Working through a minibinder for a Capnocytophaga canimorsus cytochrome c

The starting design was a helical minibinder of 65 residues, and the modelling could not settle on how it sat against its target, a class I cytochrome c from Capnocytophaga canimorsus. Nothing here was measured: every structure and every effect on binding is a prediction.

Target sequence: MKTVILFVIGILLISGCKNTQKSSNLDNKGIGPIKEVIIAERIDKTLVKQGEAIFKSKCTTCHHTDKDFVGPKMAQITEKRSPEWIMNMILNPEEMLQKDAIAQELLRDYNGVTMSNQHLTQEEARAILEFLRTL

Starting binder sequence: DLRILRQLQQEIRRAKRRGASKEEMQQLVHQFLQEAQKIIQKNPELEEEIIELIREVLQEVEPFW

Folding the sequences together gives this model.
């Protein structure tokens, strides 16, 4: 019985190495004014509506929800990036592209076309984040 | 009006023919996208047409990257 338990623990450590790579991407909060985002369990439908309107007005030249375009698709982005990283990418794109390893990798993957600063407030960026949580 | 976007598309084509640097091409595409966003914000009804122009520019620069 004790030998079987040790063997199972060993297998989990191997899986942990794979999860560590995914976990480092979600642990990256980026660089900018956002230090921590409080995420409620339930989606705020009022914020979603506001965020969708801003996304359609300012983001659709470079982003589609379901397919790559100038930049990466937005579907499942909240599964790949922390809330803080997403908001700092929106609010502080120039420094993120200069210094953040994930943002630099994306810049290379999308042909070096930079994401423009849209001069949004933190409230507006938070609304976009809530919309992105629904994708 | 789409005239500014078509002028920028022609500048991109000229830059491609003269063998401009990757950095210069990236700057021209960025300028095109900024103007496209401004036009869509003022004229939402043109969005579909402008998205097609963006797709054309991306296709034209694809071999250059």
């Amino acid at each position: 019985m004790k030998t079987v338990i040790l063997f199972v623990i060993g297998i989990l450590l191997i899986s942990g190495c794979k999860n560590t790579q995914k976990s480092s991407n979600l642990d990256n909060k980026g660089i900018g004014p956002i230090k921590e985002v409080i995420i409620a369990e339930r989606i705020d439908k009022t914020l979603v509506k506001q965020g969708e309107a801003i996304f359609k007005s300012k983001c659709t030249t470079c982003h589609h929800t379901d397919k790559d375009f100038v930049g990466p698709k937005m579907a499942q982005i909240t599964e790949k990036r922390s809330p803080e990283w997403i908001m700092n990418m929106i609010l502080n794109p120039e420094e993120m592209l200069q210094k953040d390893a994930i943002a630099q990798e994306l810049l290379r993957d999308y042909n070096g076309v930079t994401m423009s600063n849209q001069h949004l407030t933190q409230e507006e960026a938070r609304a976009i984040l809530e919309f992105l949580r629904t994708l | 009006d789409l005239r500014i976007l078509r002028q920028l598309q022609q500048e991109i084509r000229r830059a491609k023919r003269r063998g401009a640097s990757k950095e210069e091409m990236q700057q021209l595409v960025h300028q095109f996208l900024q103007e496209a966003q401004k036009i869509i914000q003022k004229n939402p009804e043109l969005e579909e047409e402008i998205i097609e122009l963006i797709r054309e520019v991306l296709q034209e620069v694809e071999p250059f990257w």

Each variant was built on, and compared with, the best design so far, which I'll call the reference. Mutations always refer to the binder.

The first variant was p.Val61Leu, in helix 3, where the valine had no assignable contacts for lack of a reliable pose. It would seem from the prediction that this left affinity for the target higher. The binder now took up a defined position, yet Leu61 made no consistent contact with the target. Leucine generally suits a helix better than valine, so it may have steadied the binder's own fold. This variant became the reference.

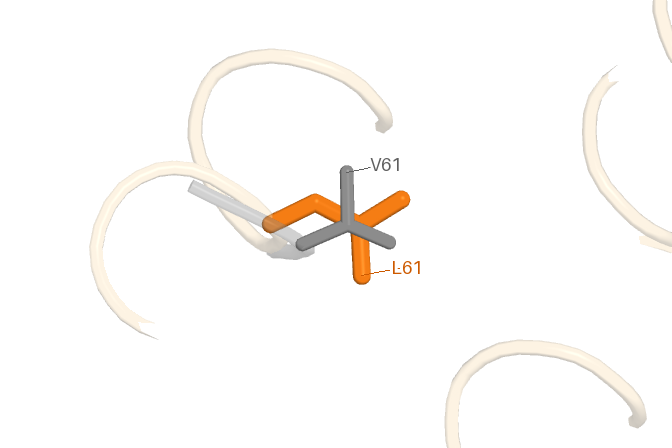
Close-up of p.Val61Leu, with the old side chain gray and the new one orange; target residues are blue in these views, though none is near enough to appear here. Each close-up shows one of several predicted models, with close polar atoms joined by dashes; some don't hold up in repeat predictions, and the text doesn't count them.

Binder Gln37, in helix 2, lay against target Lys58 and hydrogen-bonded to target Gln118. The short version for p.Gln37Met: much worse predicted binding. The binder could no longer be placed reliably. Methionine has similar reach but lacks the amide, which suggests that the hydrogen bond mattered. Gln37 stayed.

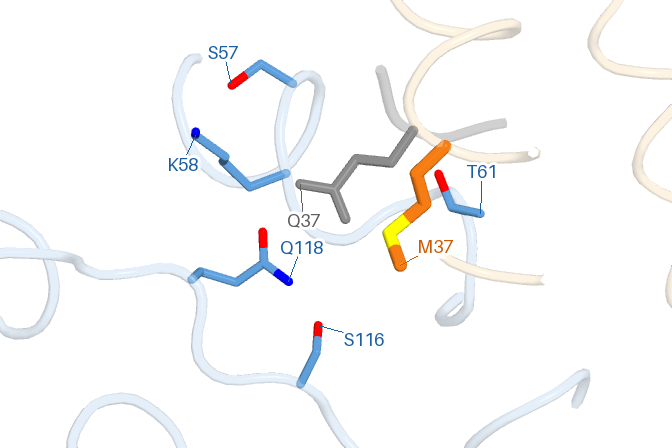
The p.Gln37Met mutation beside target Ser57, Lys58, Thr61, Ser116 and Gln118.

Next door, p.Ala36Gly removed a methyl group that only grazed target Thr61. Predicted binding after this mutation remained comparable. Glycine brushed the same threonine, so the methyl apparently contributed little, and the reference kept its alanine.

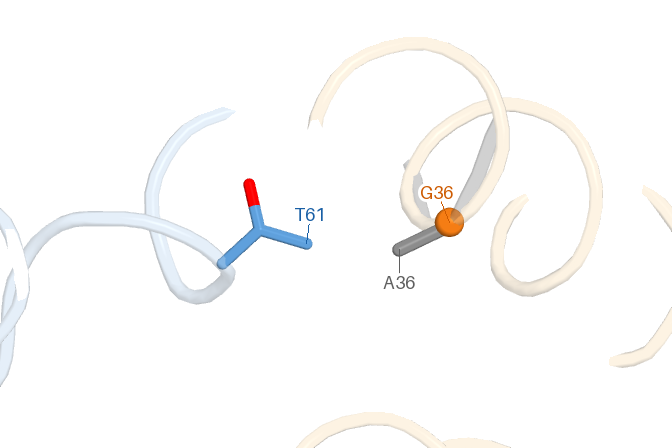
The p.Ala36Gly mutation beside target Thr61.

With p.Ala36Gln, the same alanine at the edge of target Thr61 became a longer, polar residue. For modelled binding, this was strongly detrimental, and no dependable pose remained. Since glycine had been tolerated, the likeliest reading is that the position had little room for a large side chain. The mutation was dropped.

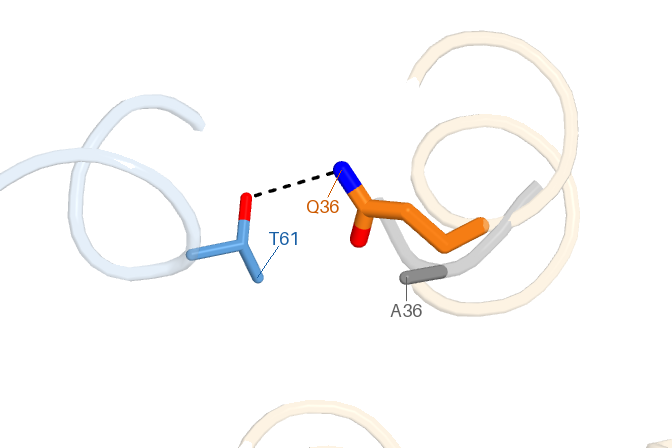
The p.Ala36Gln mutation beside target Thr61.

The pair p.Gln34His/p.Ala36Arg replaced residues in light contact with target Ser116 and Thr61, respectively. The computed consequence was that binding worsened sharply. The binder lost its defined placement, and neither mutation was kept. Crowding by arginine would fit the earlier results at position 36, although the histidine could also have contributed.

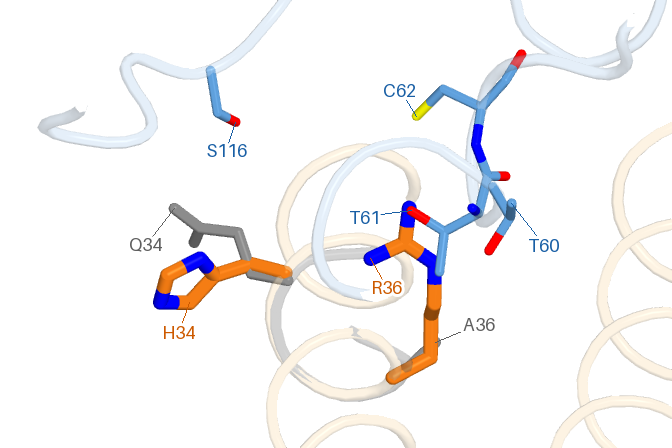
The p.Gln34His/p.Ala36Arg variant laid onto the reference pose, with target Thr60, Thr61, Cys62 and Ser116.

On its own, p.Gln34Glu put a negative charge on the side chain that skimmed target Ser116. It was predicted to be neutral for binding. Glu34 formed a hydrogen bond to that serine, but the bond may only have repaid the cost of taking water away from a carboxylate. The reference was unchanged.

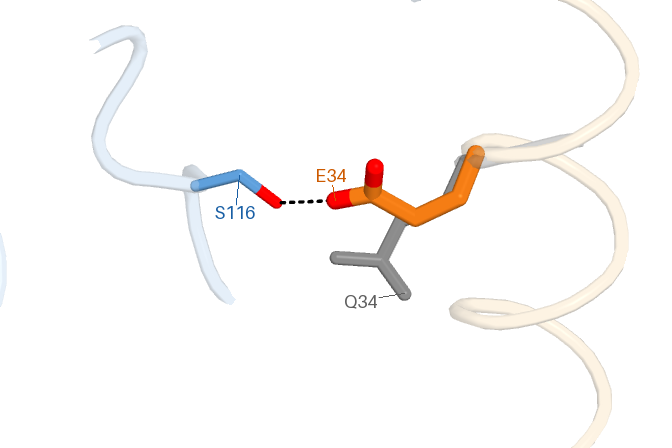
The p.Gln34Glu mutation beside target Ser116.

In p.His30Gln/p.Gln41Glu, the outgoing histidine had hydrogen-bonded to target Thr114 and Ser116 and rested on the latter, while the outgoing glutamine had just reached target Ser57 and Lys58. The pair appeared to leave predicted affinity higher. Binder Gln30 settled against target Thr114, bonding to both its backbone and its side chain, and binder Glu41 formed a salt bridge with target Lys58. An amide can donate and accept hydrogen bonds at once, and a carboxylate complements lysine, so either mutation could explain the gain. Both went into the reference.

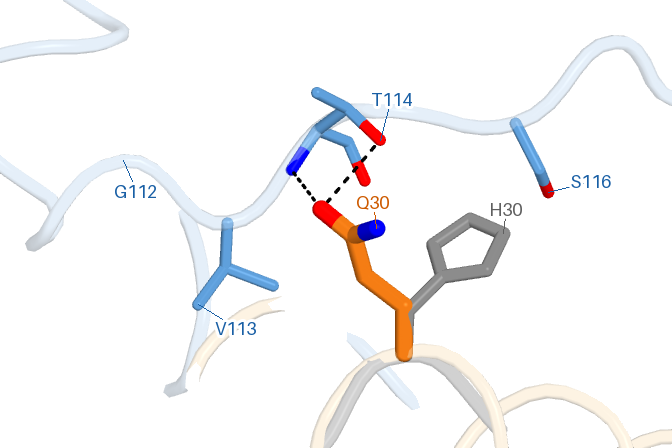
The p.His30Gln mutation beside target Gly112, Val113, Thr114 and Ser116.

Binder Gln31, also in helix 2, had no lasting contact with the target. The short version for p.Gln31Arg: no real change expected in binding. Arginine found no partner either, presumably because the position lay outside the interface, and it was not carried forward.

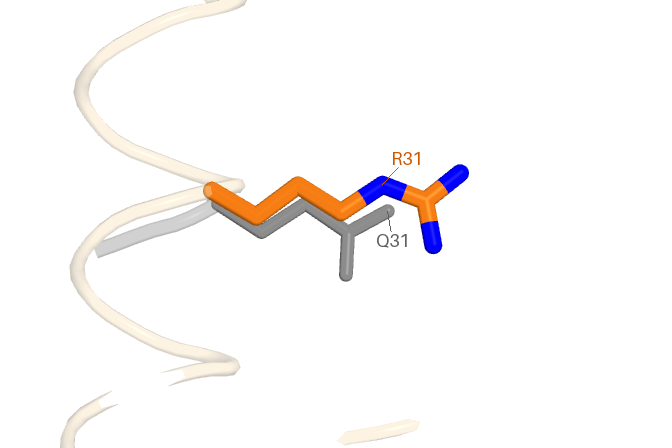
The p.Gln31Arg mutation, with no target residue close enough to draw.

The triple p.Ala36Ser/p.Gln37Phe/p.Glu41Ile altered the alanine near target Thr61, the glutamine engaging target Lys58 and Gln118, and the glutamate paired with that same lysine. Modelled binding deteriorated severely, leaving no trustworthy pose. Two hydrophobic side chains could not reproduce the hydrogen bond and salt bridge, which is a plausible cause, though the three effects could not be separated. The reference stood.

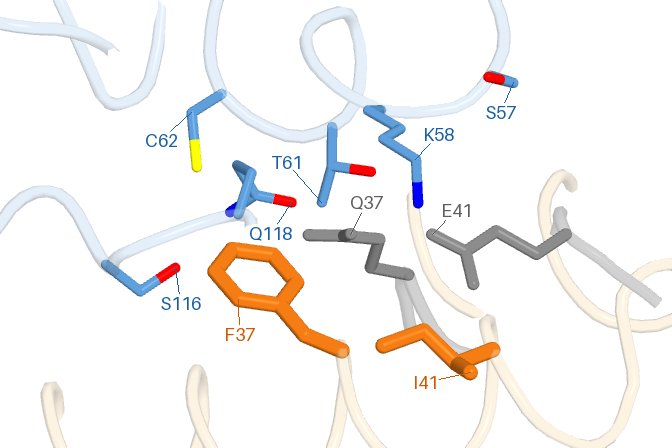
The p.Gln37Phe/p.Glu41Ile mutations with target Ser57, Lys58, Thr61, Cys62, Ser116 and Gln118.

Then came p.Ile54Trp/p.Trp65Leu. The isoleucine, in helix 3, had nestled against target Thr61 and Phe69, and the tryptophan, in the binder's terminal loop, had leaned on target Asn111. For predicted binding, the pair was highly detrimental, and the binder's position became uncertain. An indole may have been too bulky at 54, or leucine too small to cover the asparagine from 65. Both were discarded.

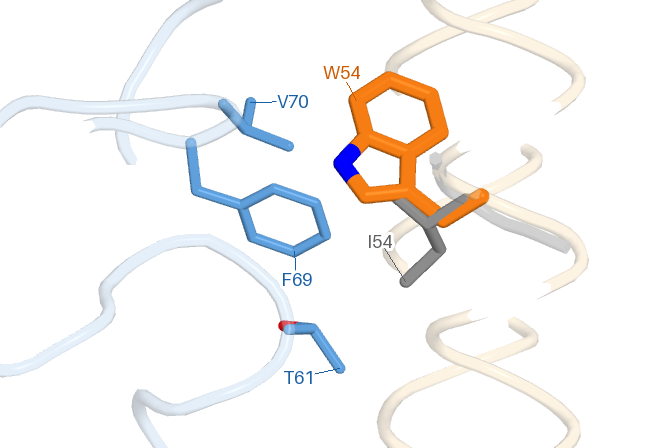
The p.Ile54Trp mutation, with the variant laid onto the reference pose, near target Thr61, Phe69 and Val70.

Of the residues changed in p.Lys22Arg/p.Leu33Ile/p.Phe64Ser, only the helix 2 leucine had consistently touched the target, at Val70. The modelled consequence was that binding worsened greatly, with no convincing placement. Branching close to the backbone may have spoiled the fit at 33, or losing the phenylalanine from helix 3 may have loosened the binder's fold. None of the three was retained.

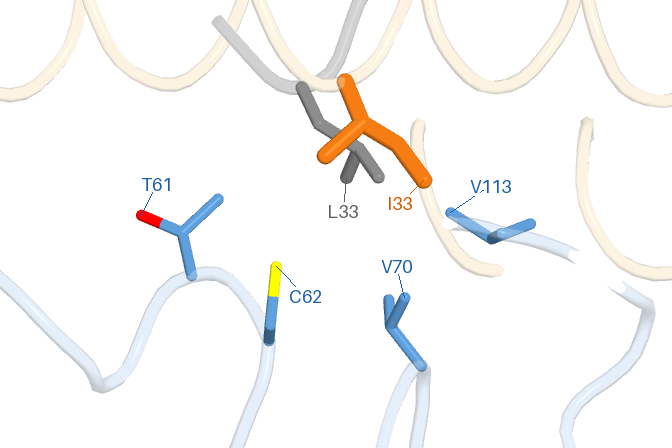
The p.Leu33Ile mutation among target Thr61, Cys62, Val70 and Val113.

The variant p.Leu33Lys/p.Gln37Ile put a charge where leucine met target Val70, and a hydrocarbon where glutamine met target Lys58 and Gln118. It was very unfavorable for computed binding and gave no clear pose. Burying a lysine and losing the amide's hydrogen bond were both plausible costs. The reference again stayed as it was.

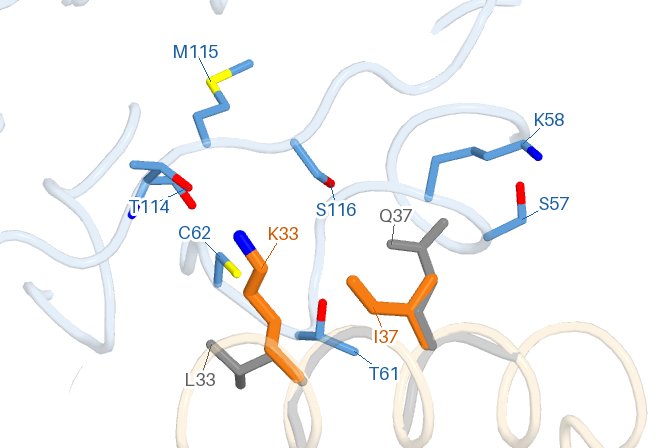
The p.Leu33Lys/p.Gln37Ile variant laid onto the reference pose, with target residues including Lys58, Thr61, Cys62 and Thr114.

The mutations p.Ile40Asn/p.Arg55Val/p.Leu58Met spanned helices 2 and 3. The isoleucine had grazed target Thr61, the arginine had brushed target His64 and Phe69, and the leucine had sat on target Phe69 and Val70. Together they seemed to leave modelled affinity higher. Binder Asn40 now fitted against target Thr61 and binder Val55 against target Phe69, while binder Met58 kept only the contact with target Val70. Binder Leu33 also gained target Cys62. A compact hydrophobic residue may have suited the aromatic ring better than arginine did, but the credit belongs to the set, which became the new reference.

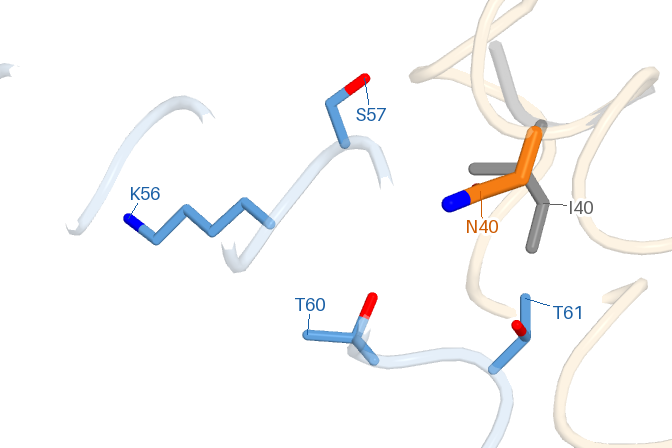
The p.Ile40Asn mutation beside target Lys56, Ser57, Thr60 and Thr61.

Binder Glu47, in helix 3, hydrogen-bonded to target Thr60. The short version for p.Glu47Tyr: better predicted binding. Tyrosine lay against that threonine and bonded to its backbone, and binder Asn40 picked up hydrogen bonds to the backbone of target Lys56 and Ser57. The ring probably added packing surface while preserving a polar tip, helping to seat this end of the binder. The reference took on Tyr47.

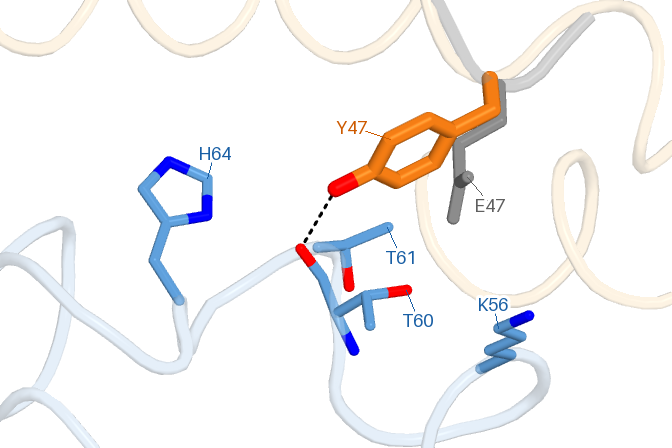
The p.Glu47Tyr mutation beside target Lys56, Thr60, Thr61 and His64.

In p.Tyr47Lys/p.Val55Met/p.Met58Leu, the outgoing residues had contacted target Thr60, Phe69 and Val70, respectively. Predicted binding deteriorated markedly. Binder Lys47 hydrogen-bonded to target Thr60 without the tyrosine's packing or backbone bond. Binder Met55 and Leu58 both lay on target Phe69, and the leucine also reached target Val70. Over in helix 2, binder Val29, Leu33 and Gln37 lost their packing against target Val113, Cys62 and Lys58, respectively, suggesting that the whole binder had shifted. The variant was set aside.

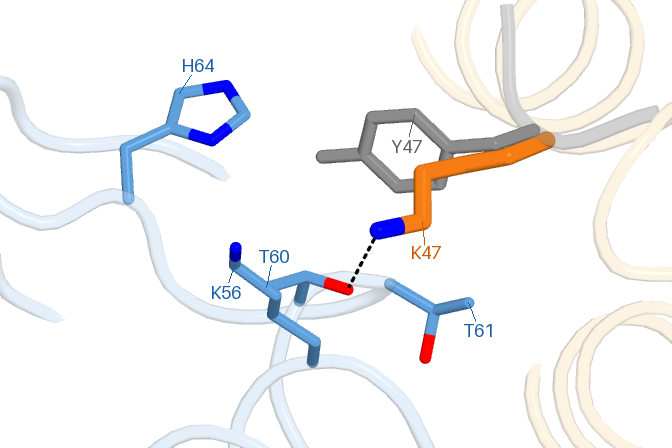
The p.Tyr47Lys mutation beside target Lys56, Thr60, Thr61 and His64.

The combination p.Arg3His/p.Tyr47Lys/p.Glu56Gln changed the tyrosine on target Thr60 along with two residues that had no regular target partner. For computed binding, it was strongly detrimental. His3 and Gln56 of the binder stayed out of contact, while its Lys47 touched and hydrogen-bonded to target Thr60 but missed the backbone. That points toward loss of the tyrosine as the cause, although indirect effects of the other mutations cannot be excluded. Nothing was carried forward.

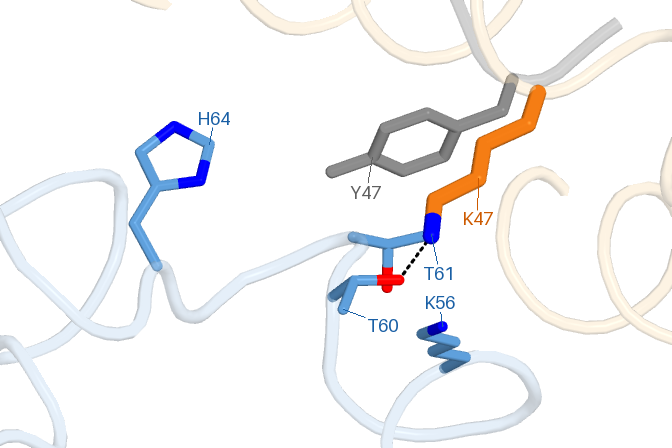
The p.Tyr47Lys mutation in this variant, with target Lys56, Thr60, Thr61 and His64.

The mutation p.Gln26Glu replaced a helix 2 amide that hydrogen-bonded to the backbone of target Asn111 and rested on target Gly112. The predicted consequence was that binding worsened a great deal. Glu26 only skimmed those residues, and binder Val29 came away from target Val113. Glutamine had probably been donating a hydrogen bond to a backbone carbonyl, something a carboxylate cannot do despite its similar shape. Gln26 stayed.

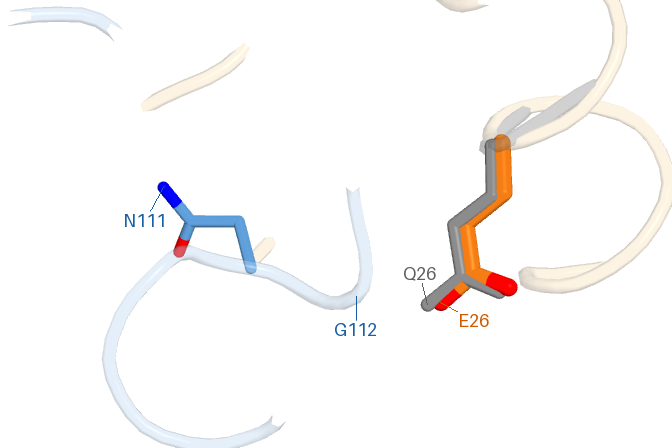
The p.Gln26Glu mutation beside target Asn111 and Gly112.

With p.Tyr47Lys/p.Ile51Asp, charges replaced the tyrosine on target Thr60 and a helix 3 isoleucine on target Phe69. This was very unfavorable for modelled binding. Binder Lys47 made only glancing contact with target Thr60 and His64, while binder Asp51 remained against target Phe69, presumably a poor setting for a carboxylate. Binder Gln37 gained contact with target Thr61, but binder Val29 and Leu33 lost target Val113 and Cys62, and binder Gln30 lost its bond to the backbone of target Thr114. Either mutation could have unseated the interface, and neither was kept.

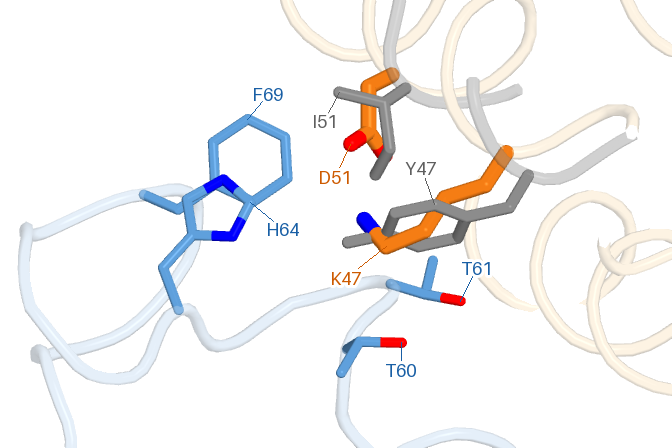
The p.Tyr47Lys/p.Ile51Asp mutations with target Thr60, Thr61, His64 and Phe69.

The best design overall was therefore the reference established by p.Glu47Tyr, which differed from the start by p.His30Gln/p.Ile40Asn/p.Gln41Glu/p.Glu47Tyr/p.Arg55Val/p.Leu58Met/p.Val61Leu. It was predicted to bind far better than the starting design, and its interface was modelled with confidence.

Final binder sequence: DLRILRQLQQEIRRAKRRGASKEEMQQLVQQFLQEAQKINEKNPELYEEIIELIVEVMQELEPFW

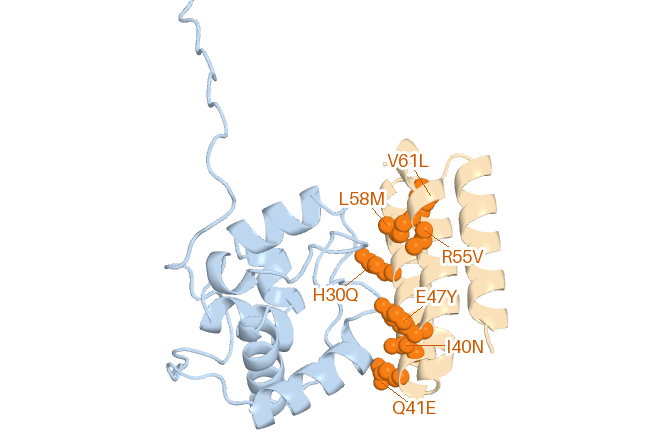
The whole final complex, with the target pale blue, the binder pale orange and the side chains that differ from the start as orange spheres.

So what does this target want? The predictions favored two helices covering a hydrophobic patch on its loops. Binder Ile51, Ile54 and Val55 gathered around target Phe69, with the middle one also reaching target Thr61. Binder Leu33 and Met58 covered target Val70, the leucine extending to target Cys62. Further along, binder Val29 met target Val113 and binder Trp65 lay on target Asn111.

Around that patch, the predictions favored polar groups that could reach the target's backbone: binder Gln26 for target Asn111, Gln30 for target Thr114, Asn40 for target Lys56 and Ser57, and Tyr47 for target Thr60. They also favored glutamine at binder position 37 for target Gln118, and the best design paired a glutamate at 41 with target Lys58. The residues at binder positions 30, 40, 41, 55 and 58 arrived in groups, so their individual worth is uncertain. Leucine at binder position 61 helped without any steady target contact.

The clearest things to avoid in the binder, each predicted to be costly on its own, were an acid at 26, a side chain as large as glutamine at 36, and methionine in place of the amide at 37. Combined mutations also argued, less directly, against lysine at 47, charges at 33 or 51, and extra bulk at 54.